The surface this nanobody covered was a stretch of helix and its neighboring loop on a Colicin D immunity protein domain-containing protein from Opitutus sp. ER46. It offered a hydrophobic patch with acidic residues on one side and basic ones on the other. All structures and outcomes here were model predictions, so experiments might tell a different story.

The target sequence was: MSRPLGILEEGKMKKIHKDCIKKYIELIGQYDSGDIDASAFEVLYIRKFKRESIDLPKDVFEELDRLFGDVDAYSPDDRDRVIGSIDEGALRMSAKRTLSALRLVCGIT

The starting nanobody was: DVQLVESGGGLVQPGGSLRLSCAASESDFSKRTMAWYRQGPGEQRELVAVIQDVTTIGYADSVKGRFTISRDNAKNMVYLLMSNLRPEDTAVYYCNRMRNSPWGQGTQVTVSS

Backbone model:
């Protein structure tokens, strides 16, 4: 069940939050467009999210955390998959979902 | 079309260090995410390190704390400083700008006593 993002209106969100979210949009967008591969996306996203120091709005944080879980569960080799891992098709769909949600928050369509 | 030339490989003892270099001819080099990959004998090519800018860097778990990727945009260069090398680091190392860019010849690193 999709959950609407909070009642944050464009123009009322703090600039520091918008700037932070745009950095995630840039990174996730590079993966979505094929500019970087899944391995590069994995290492960049995990490090970026783990080092995040900005206290983001709850709905935004939850969406980024959900994607972090999928990135962490991603396995590039079908022969090495374990219970709870996901393939690249699932990762790409998860990233696209997060990208769409973040773009809506920042008024990017 | 991008041309990437890898160099700096060689034979080194375990615990040793090497610095790999990648020369790029691309005119918009500073805007490109660059990466080092490696392929060991009988293995698939794997990501080693990736750099978008000086603050957006990632490493494979197997090389964290031992390898450092860096770039010099004024010289169109990407570097990989490899320290505390292990036999399992033996591979051909490739620099690549992704986006389905062609692979170069690579540079051989051999870690053996």
């Amino acid at each position: 069940m999709s959950r609407p993002l909070g009642i944050l209106e464009e123009g009322k969100m703090k600039k520091i939050h918008k700037d932070c979210i745009k950095k995630y949009i840039e990174l996730i967008g590079q993966y979505d467009s094929g500019d970087i591969d899944a391995s590069a996306f994995e290492v960049l996203y995990i490090r970026k999210f783990k080092r995040e120091s900005i206290d983001l709005p709850k709905d935004v944080f939850e969406e980024l955390d959900r994607l972090f879980g999928d990135v962490d569960a991603y396995s590039p080799d079908d022969r090495d998959r374990v219970i709870g891992s996901i393939d690249e098709g699932a990762l790409r769909m998860s990233a696209k979902r997060t990208l769409s949600a973040l773009r809506l928050v920042c008024g990017i369509t | 079309d991008v041309q990437l030339v890898e160099s700096g490989g060689g034979l080194v003892q375990p615990g040793g260090s090497l610095r790999l270099s990648c020369a790029a001819s691309e005119s918009d080099f500073s805007k490109r995410t660059m990466a080092w990959y490696r392929q060991g004998p009988g293995e698939q090519r794997e990501l080693v390190a990736v750099i978008q800018d000086v603050t957006t860097i990632g490493y494979a778990d197997s090389v964290k704390g031992r390898f450092t990727i860096s770039r010099d945009n004024a010289k169109n260069m990407v570097y990989l400083l490899m320290s505390n090398l292990r036999p399992e680091d033996t591979a051909v190392y490739y620099c690549n700008r992704m986006r389905n860019s062609p692979w170069g010849q690579g540079t051989q690193v051999t870690v053996s006593s």

Numbering ran sequentially along each chain, without an antibody scheme. At the start, the binder's T33, L47, V50 and M98 shared the packing against target I36, S39, A40, V43 and L44. Binder Y37 hydrogen-bonded to target D37, binder Q52 to target Q30, and the backbone of binder I57 to target R47, while binder R99 formed a salt bridge with target D35. Each round made one or more swaps in the incumbent, the best design so far.

## Round 1: I57F

With I57F in CDR2, predicted affinity rose sharply. Isoleucine had reached target R47 through a backbone hydrogen bond. Phenylalanine packed against that arginine instead, and the backbone of binder T55 picked up a hydrogen bond to it. A flat aromatic ring suits arginine's long chain and planar, charged tip, which probably explained the gain. This design became the incumbent.

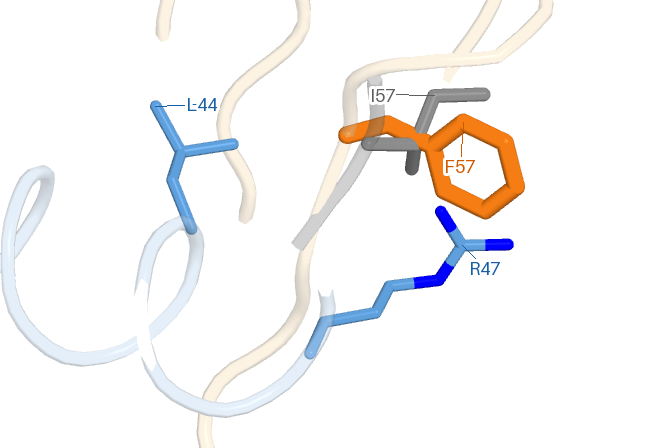
I57F beside target L44 and R47, with the old side chain gray, the new one orange and target residues blue. Throughout, dashed lines are the polar contacts of just the one model drawn; the description keeps to bonds found in a majority of the models.

## Round 2: V50L + Y59G + R99P

V50L + Y59G + R99P ranked far worse. In CDR2, L50 still met target A40 and L44, while G59 gave up tyrosine's faint contact with target V43. In CDR3, P99 lost the salt bridge to target D35. The binder shifted, gaining some contacts but separating its T33 from target I36 and its Q52 from target Q30. No single swap could be blamed.

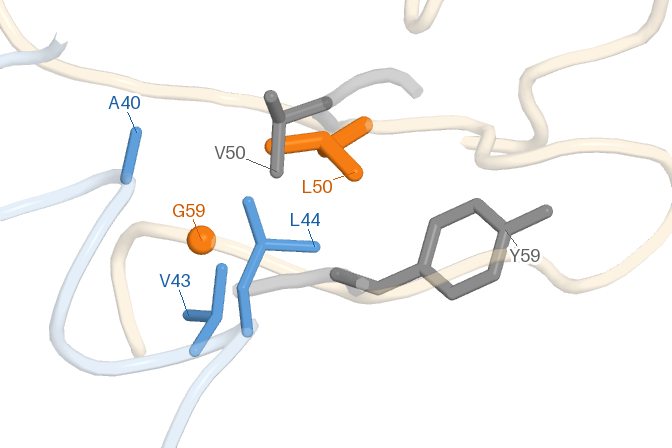
V50L and Y59G with target A40, V43 and L44.

## Round 3: Q52E + T56N + R99P

Q52E + T56N + R99P was expected to give a weaker binder. In CDR2, E52 lost the hydrogen bond to target Q30, perhaps because glutamate lacks glutamine's donor group. Binder N56 settled against target L44, and P99 kept the packing on target D35 without the salt bridge. Binder L47 also lost contact with target V43. The incumbent stayed.

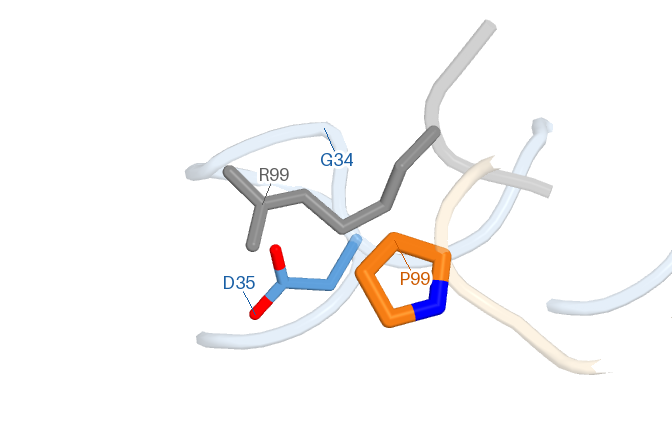
R99P near target G34 and D35.

## Round 4: V50L

On its own, V50L was predicted to be severely damaging. Valine had rested on target A40 and L44, in the middle of the hydrophobic patch, and with leucine the model could no longer place the binder reliably. Both side chains are hydrophobic, so the likely problem was leucine's longer reach.

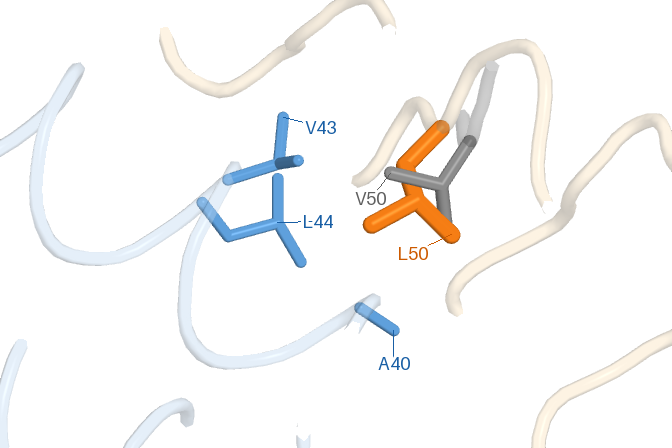
V50L facing target A40, V43 and L44.

## Round 5: G58D

Predicted affinity fell steeply with G58D. This CDR2 glycine had only grazed target V43, L44 and R47, and aspartate left no dependable binding mode. An acid near an arginine might seem attractive, but there was probably little room for a side chain here.

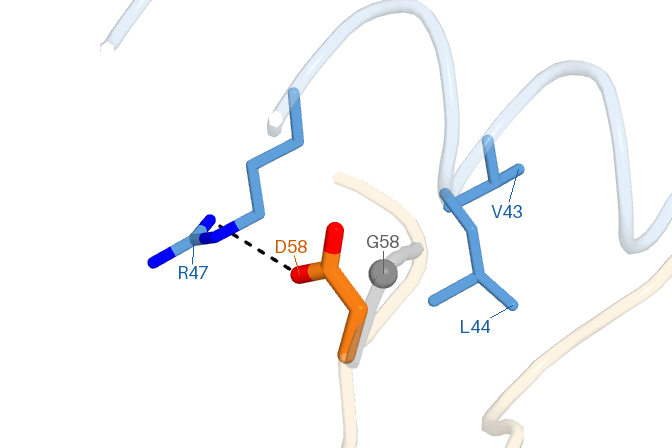
G58D alongside target V43, L44 and R47.

## Round 6: F57Y + Y59R + R99E

F57Y + Y59R + R99E ranked far below the incumbent, and its position on the target was uncertain. The swaps added a hydroxyl to the ring on target R47, put a positive charge near target V43, and turned the partner of target D35 into another acid. Repulsion was plausible, but the three effects could not be separated.

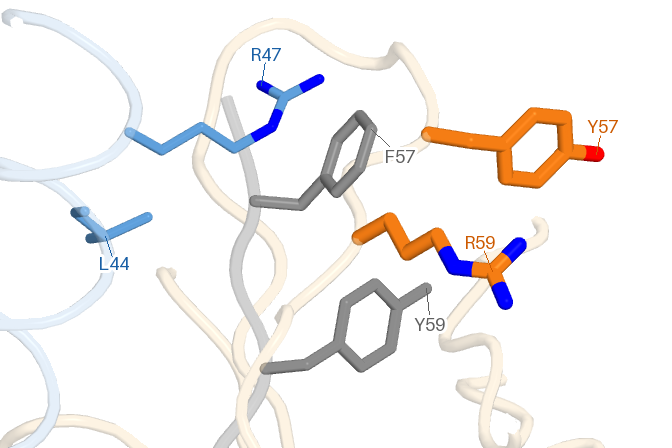
F57Y and Y59R near target L44 and R47, with the variant overlaid on the earlier design's pose.

## Round 7: V50I

V50I lowered predicted affinity. Isoleucine kept valine's contacts with target A40 and L44, but binder M98 lost its packing on A40. Even one extra carbon, with valine's branching preserved, seemed enough to disturb a neighbor.

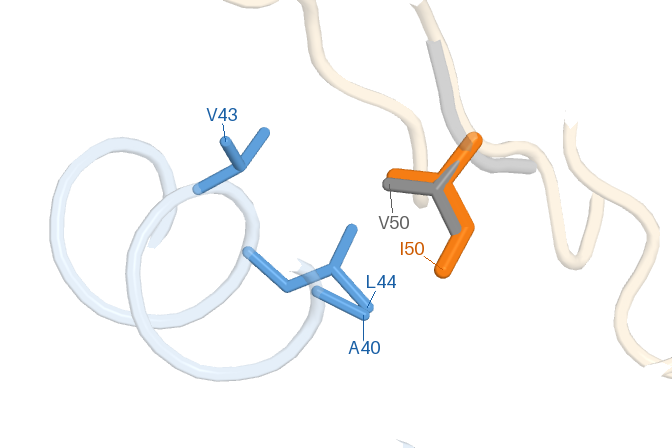
V50I against target A40, V43 and L44.

## Round 8: R99I

The R99I variant was expected to be a much weaker binder. Arginine's salt bridge and packing with target D35 gave way to isoleucine lying against target D37. Binder M98 left target A40, and the backbone hydrogen bond to target R47 moved from binder T55 to F57. A bulky hydrophobic group probably suited this acidic loop poorly.

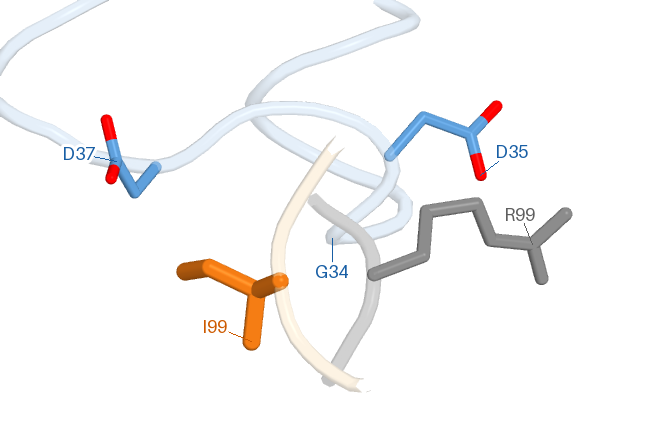
R99I by target G34, D35 and D37.

## Round 9: T33I + M98S + R99P

T33I + M98S + R99P ranked worse. In CDR1, I33 extended threonine's contact with target I36 to Q30 and L44. In CDR3, S98 traded methionine's packing on target I36 and A40 for a hydrogen bond to the backbone of D35, while P99 lay against target I36 and D37. Other contacts appeared too, but binder Q52 lost target Q30 and binder L47 lost target V43. The new contacts apparently did not make up for the old.

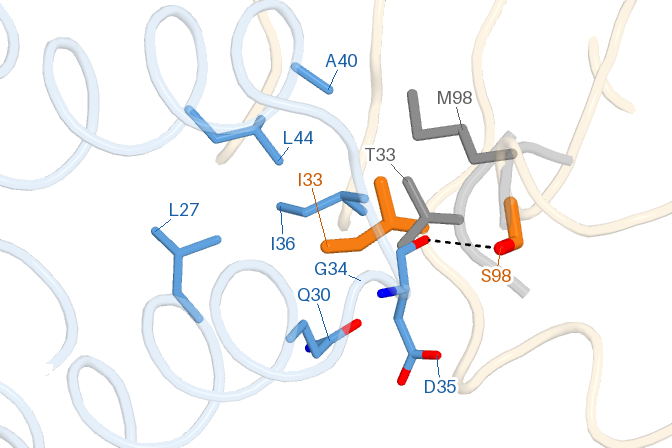
M98S and T33I among target residues including Q30, D35, I36, A40 and L44.

## Round 10: Q52S

Q52S brought a large fall in predicted affinity. Glutamine had hydrogen-bonded to target Q30, whereas serine only brushed target L44. Serine can form hydrogen bonds too, but was probably too short for this one. As a lone swap, it gave the clearest evidence that the glutamine mattered.

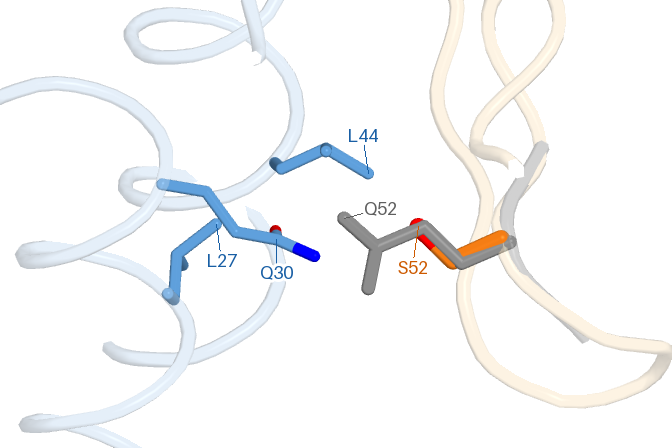
Q52S with target L27, Q30 and L44.

## Round 11: T55S

T55S was predicted to be tolerated, ranking about level with the incumbent. This CDR2 position bonded to target R47 through its backbone both before and after, so threonine's methyl group seemed dispensable. With nothing gained, the incumbent kept its place.

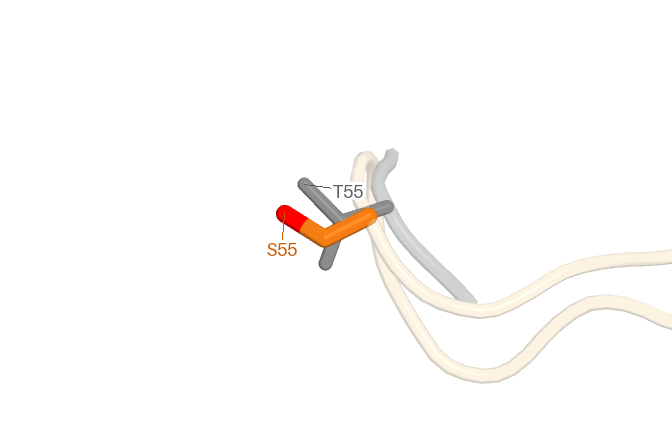
T55S, with no target residue close enough to be drawn.

## Round 12: T55E + T56N + R99P

T55E + T56N + R99P was predicted to be advantageous. Binder E55 kept the backbone hydrogen bond to target R47. N56 formed a hydrogen bond to target K48, where threonine had only skimmed L44, and P99 packed on target D35 without a salt bridge.

Round 3 had also included T56N + R99P, but this time Q52 stayed intact and position 55 turned acidic. That charge may have suited the basic target pair R47 and K48, although no salt bridge appeared and no swap could be credited alone. All three entered the new incumbent.

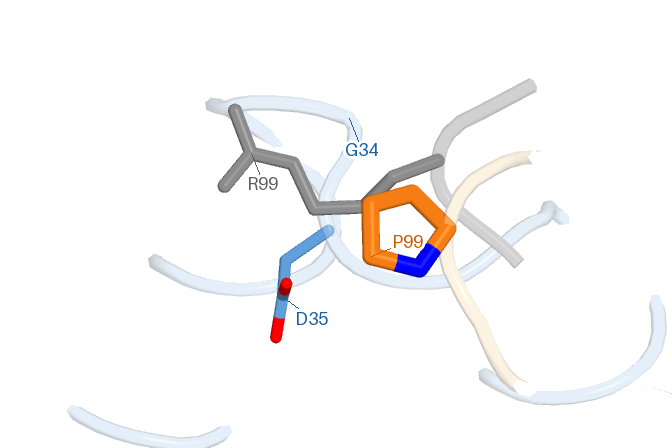
R99P next to target G34 and D35.

## Round 13: F57I + P99E + S101Q

F57I + P99E + S101Q ranked much worse. Binder I57 went back from packing on target R47 to a backbone hydrogen bond, undoing the swap of round 1. E99 found a salt bridge with target R92 but sat near the like charges of target D37 and E88. Position 101 in CDR3 made no lasting contact either way. Both the missing ring and the repulsion could have contributed.

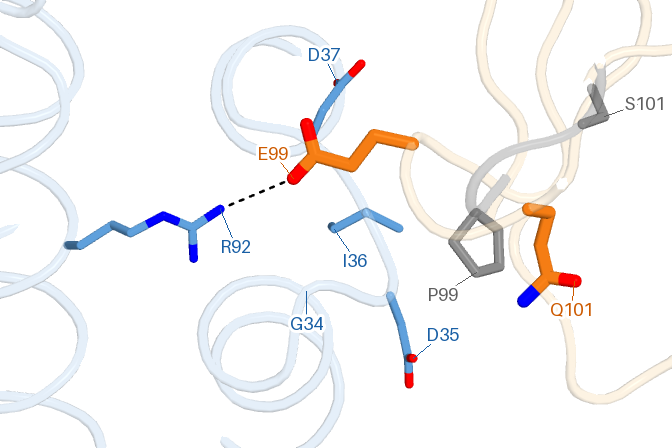
P99E and S101Q with target residues including D35, D37 and R92.

## Round 14: T33R + V50L + F57L

For T33R + V50L + F57L, predicted affinity dropped a long way, and no trustworthy complex emerged. The swaps put a long, charged side chain where threonine had met target I36, enlarged the valine on target A40 and L44, and removed the ring from target R47. V50L had been damaging alone, so this said little about the other two.

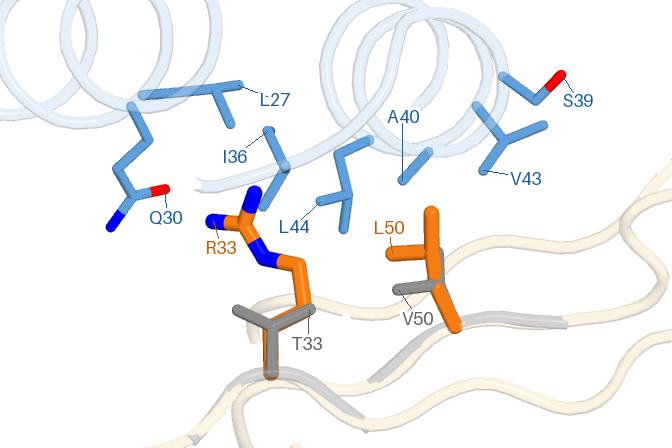
T33R and V50L near target residues including I36, A40 and L44, with the variant overlaid on the earlier design's pose.

## Round 15: V50M

V50M was expected to weaken binding greatly. In place of valine's packing on target A40 and L44, methionine gave no convincing docked arrangement. Even a flexible side chain apparently did not fit, in keeping with the tight space suggested by leucine and isoleucine.

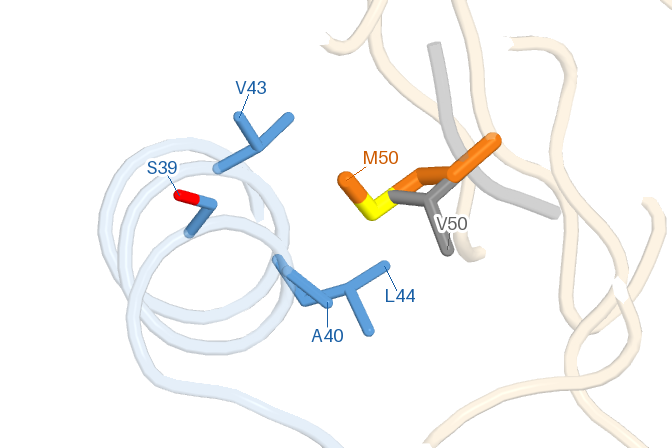
V50M opposite target S39, A40, V43 and L44.

## Round 16: E55G + N56H + F57W

E55G + N56H + F57W ranked far worse. Binder G55 lost the backbone hydrogen bond to target R47, and H56 lost the hydrogen bond to target K48. W57 still packed on R47, so an aromatic contact was not enough by itself. The missing bonds offered a likely explanation, though tryptophan's bulk could not be ruled out.

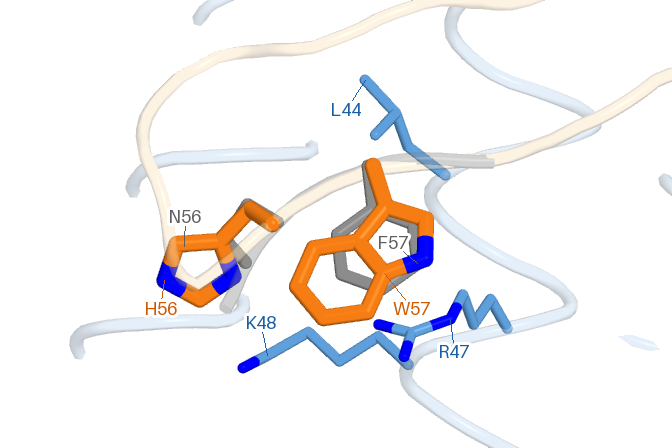
N56H and F57W beside target L44, R47 and K48.

## Round 17: G58F

G58F was predicted to be heavily damaging. Glycine had lain lightly against target V43, L44 and R47, and phenylalanine left the binder's placement unresolved. Since an acid and an aromatic had fared alike, this position probably needed glycine's small size or its backbone freedom.

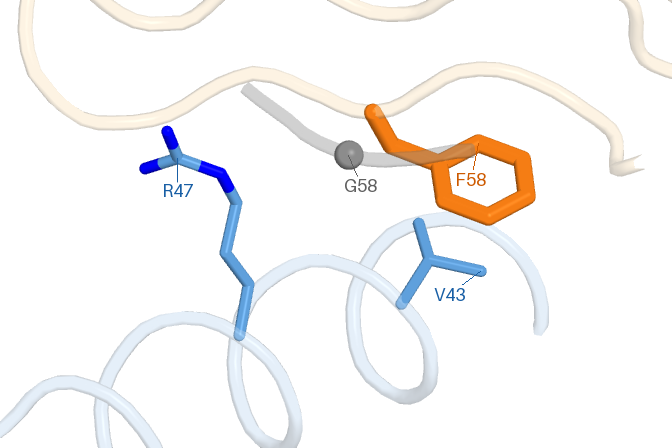
G58F near target V43 and R47.

## Round 18: T33M

With T33M, predicted affinity fell. Methionine kept the contact with target I36 and reached target L44, but binder Q52 lost both its packing on L44 and its hydrogen bond to target Q30. That bond had also vanished in round 9, which included T33I, suggesting that larger residues here crowded the glutamine.

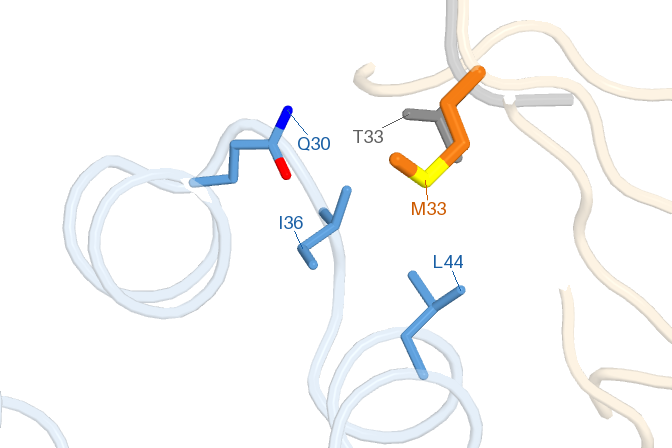
T33M with target Q30, I36 and L44.

## What the target wanted

The best design came from round 12 and carried T55E + T56N + I57F + R99P. It ranked far better than the start, with a confidently predicted interface.

Its sequence was: DVQLVESGGGLVQPGGSLRLSCAASESDFSKRTMAWYRQGPGEQRELVAVIQDVENFGYADSVKGRFTISRDNAKNMVYLLMSNLRPEDTAVYYCNRMPNSPWGQGTQVTVSS

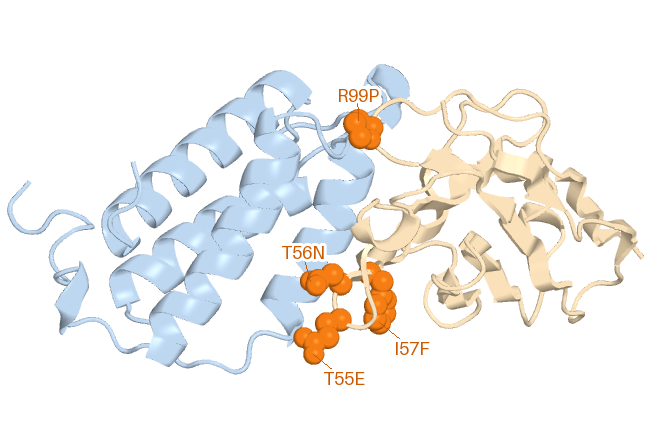
The whole final complex, with the target pale blue, the binder pale orange and side chains that differ from the start as orange spheres.

At the center, the predictions favored a close fit: binder V50 on target A40 and L44, glycine at 58, and a small T33 on target I36. Binder M98 and the framework residue L47 completed the hydrophobic packing, and framework Y37 held target D37, though none of these three was tested alone.

Around that center, they favored the long amide of binder Q52 for target Q30 and the ring of binder F57 for target R47. Binder E55, N56 and P99 earned their places only as a set, supplying a backbone hydrogen bond to target R47, a hydrogen bond to K48 and packing on D35. The salt bridge at 99 was not essential in that setting, but designs with isoleucine or glutamate there ranked much worse.

Above all, the predictions argued against adding bulk at binder positions 33, 50 and 58, and against any swap that cost the hydrogen bond to target Q30.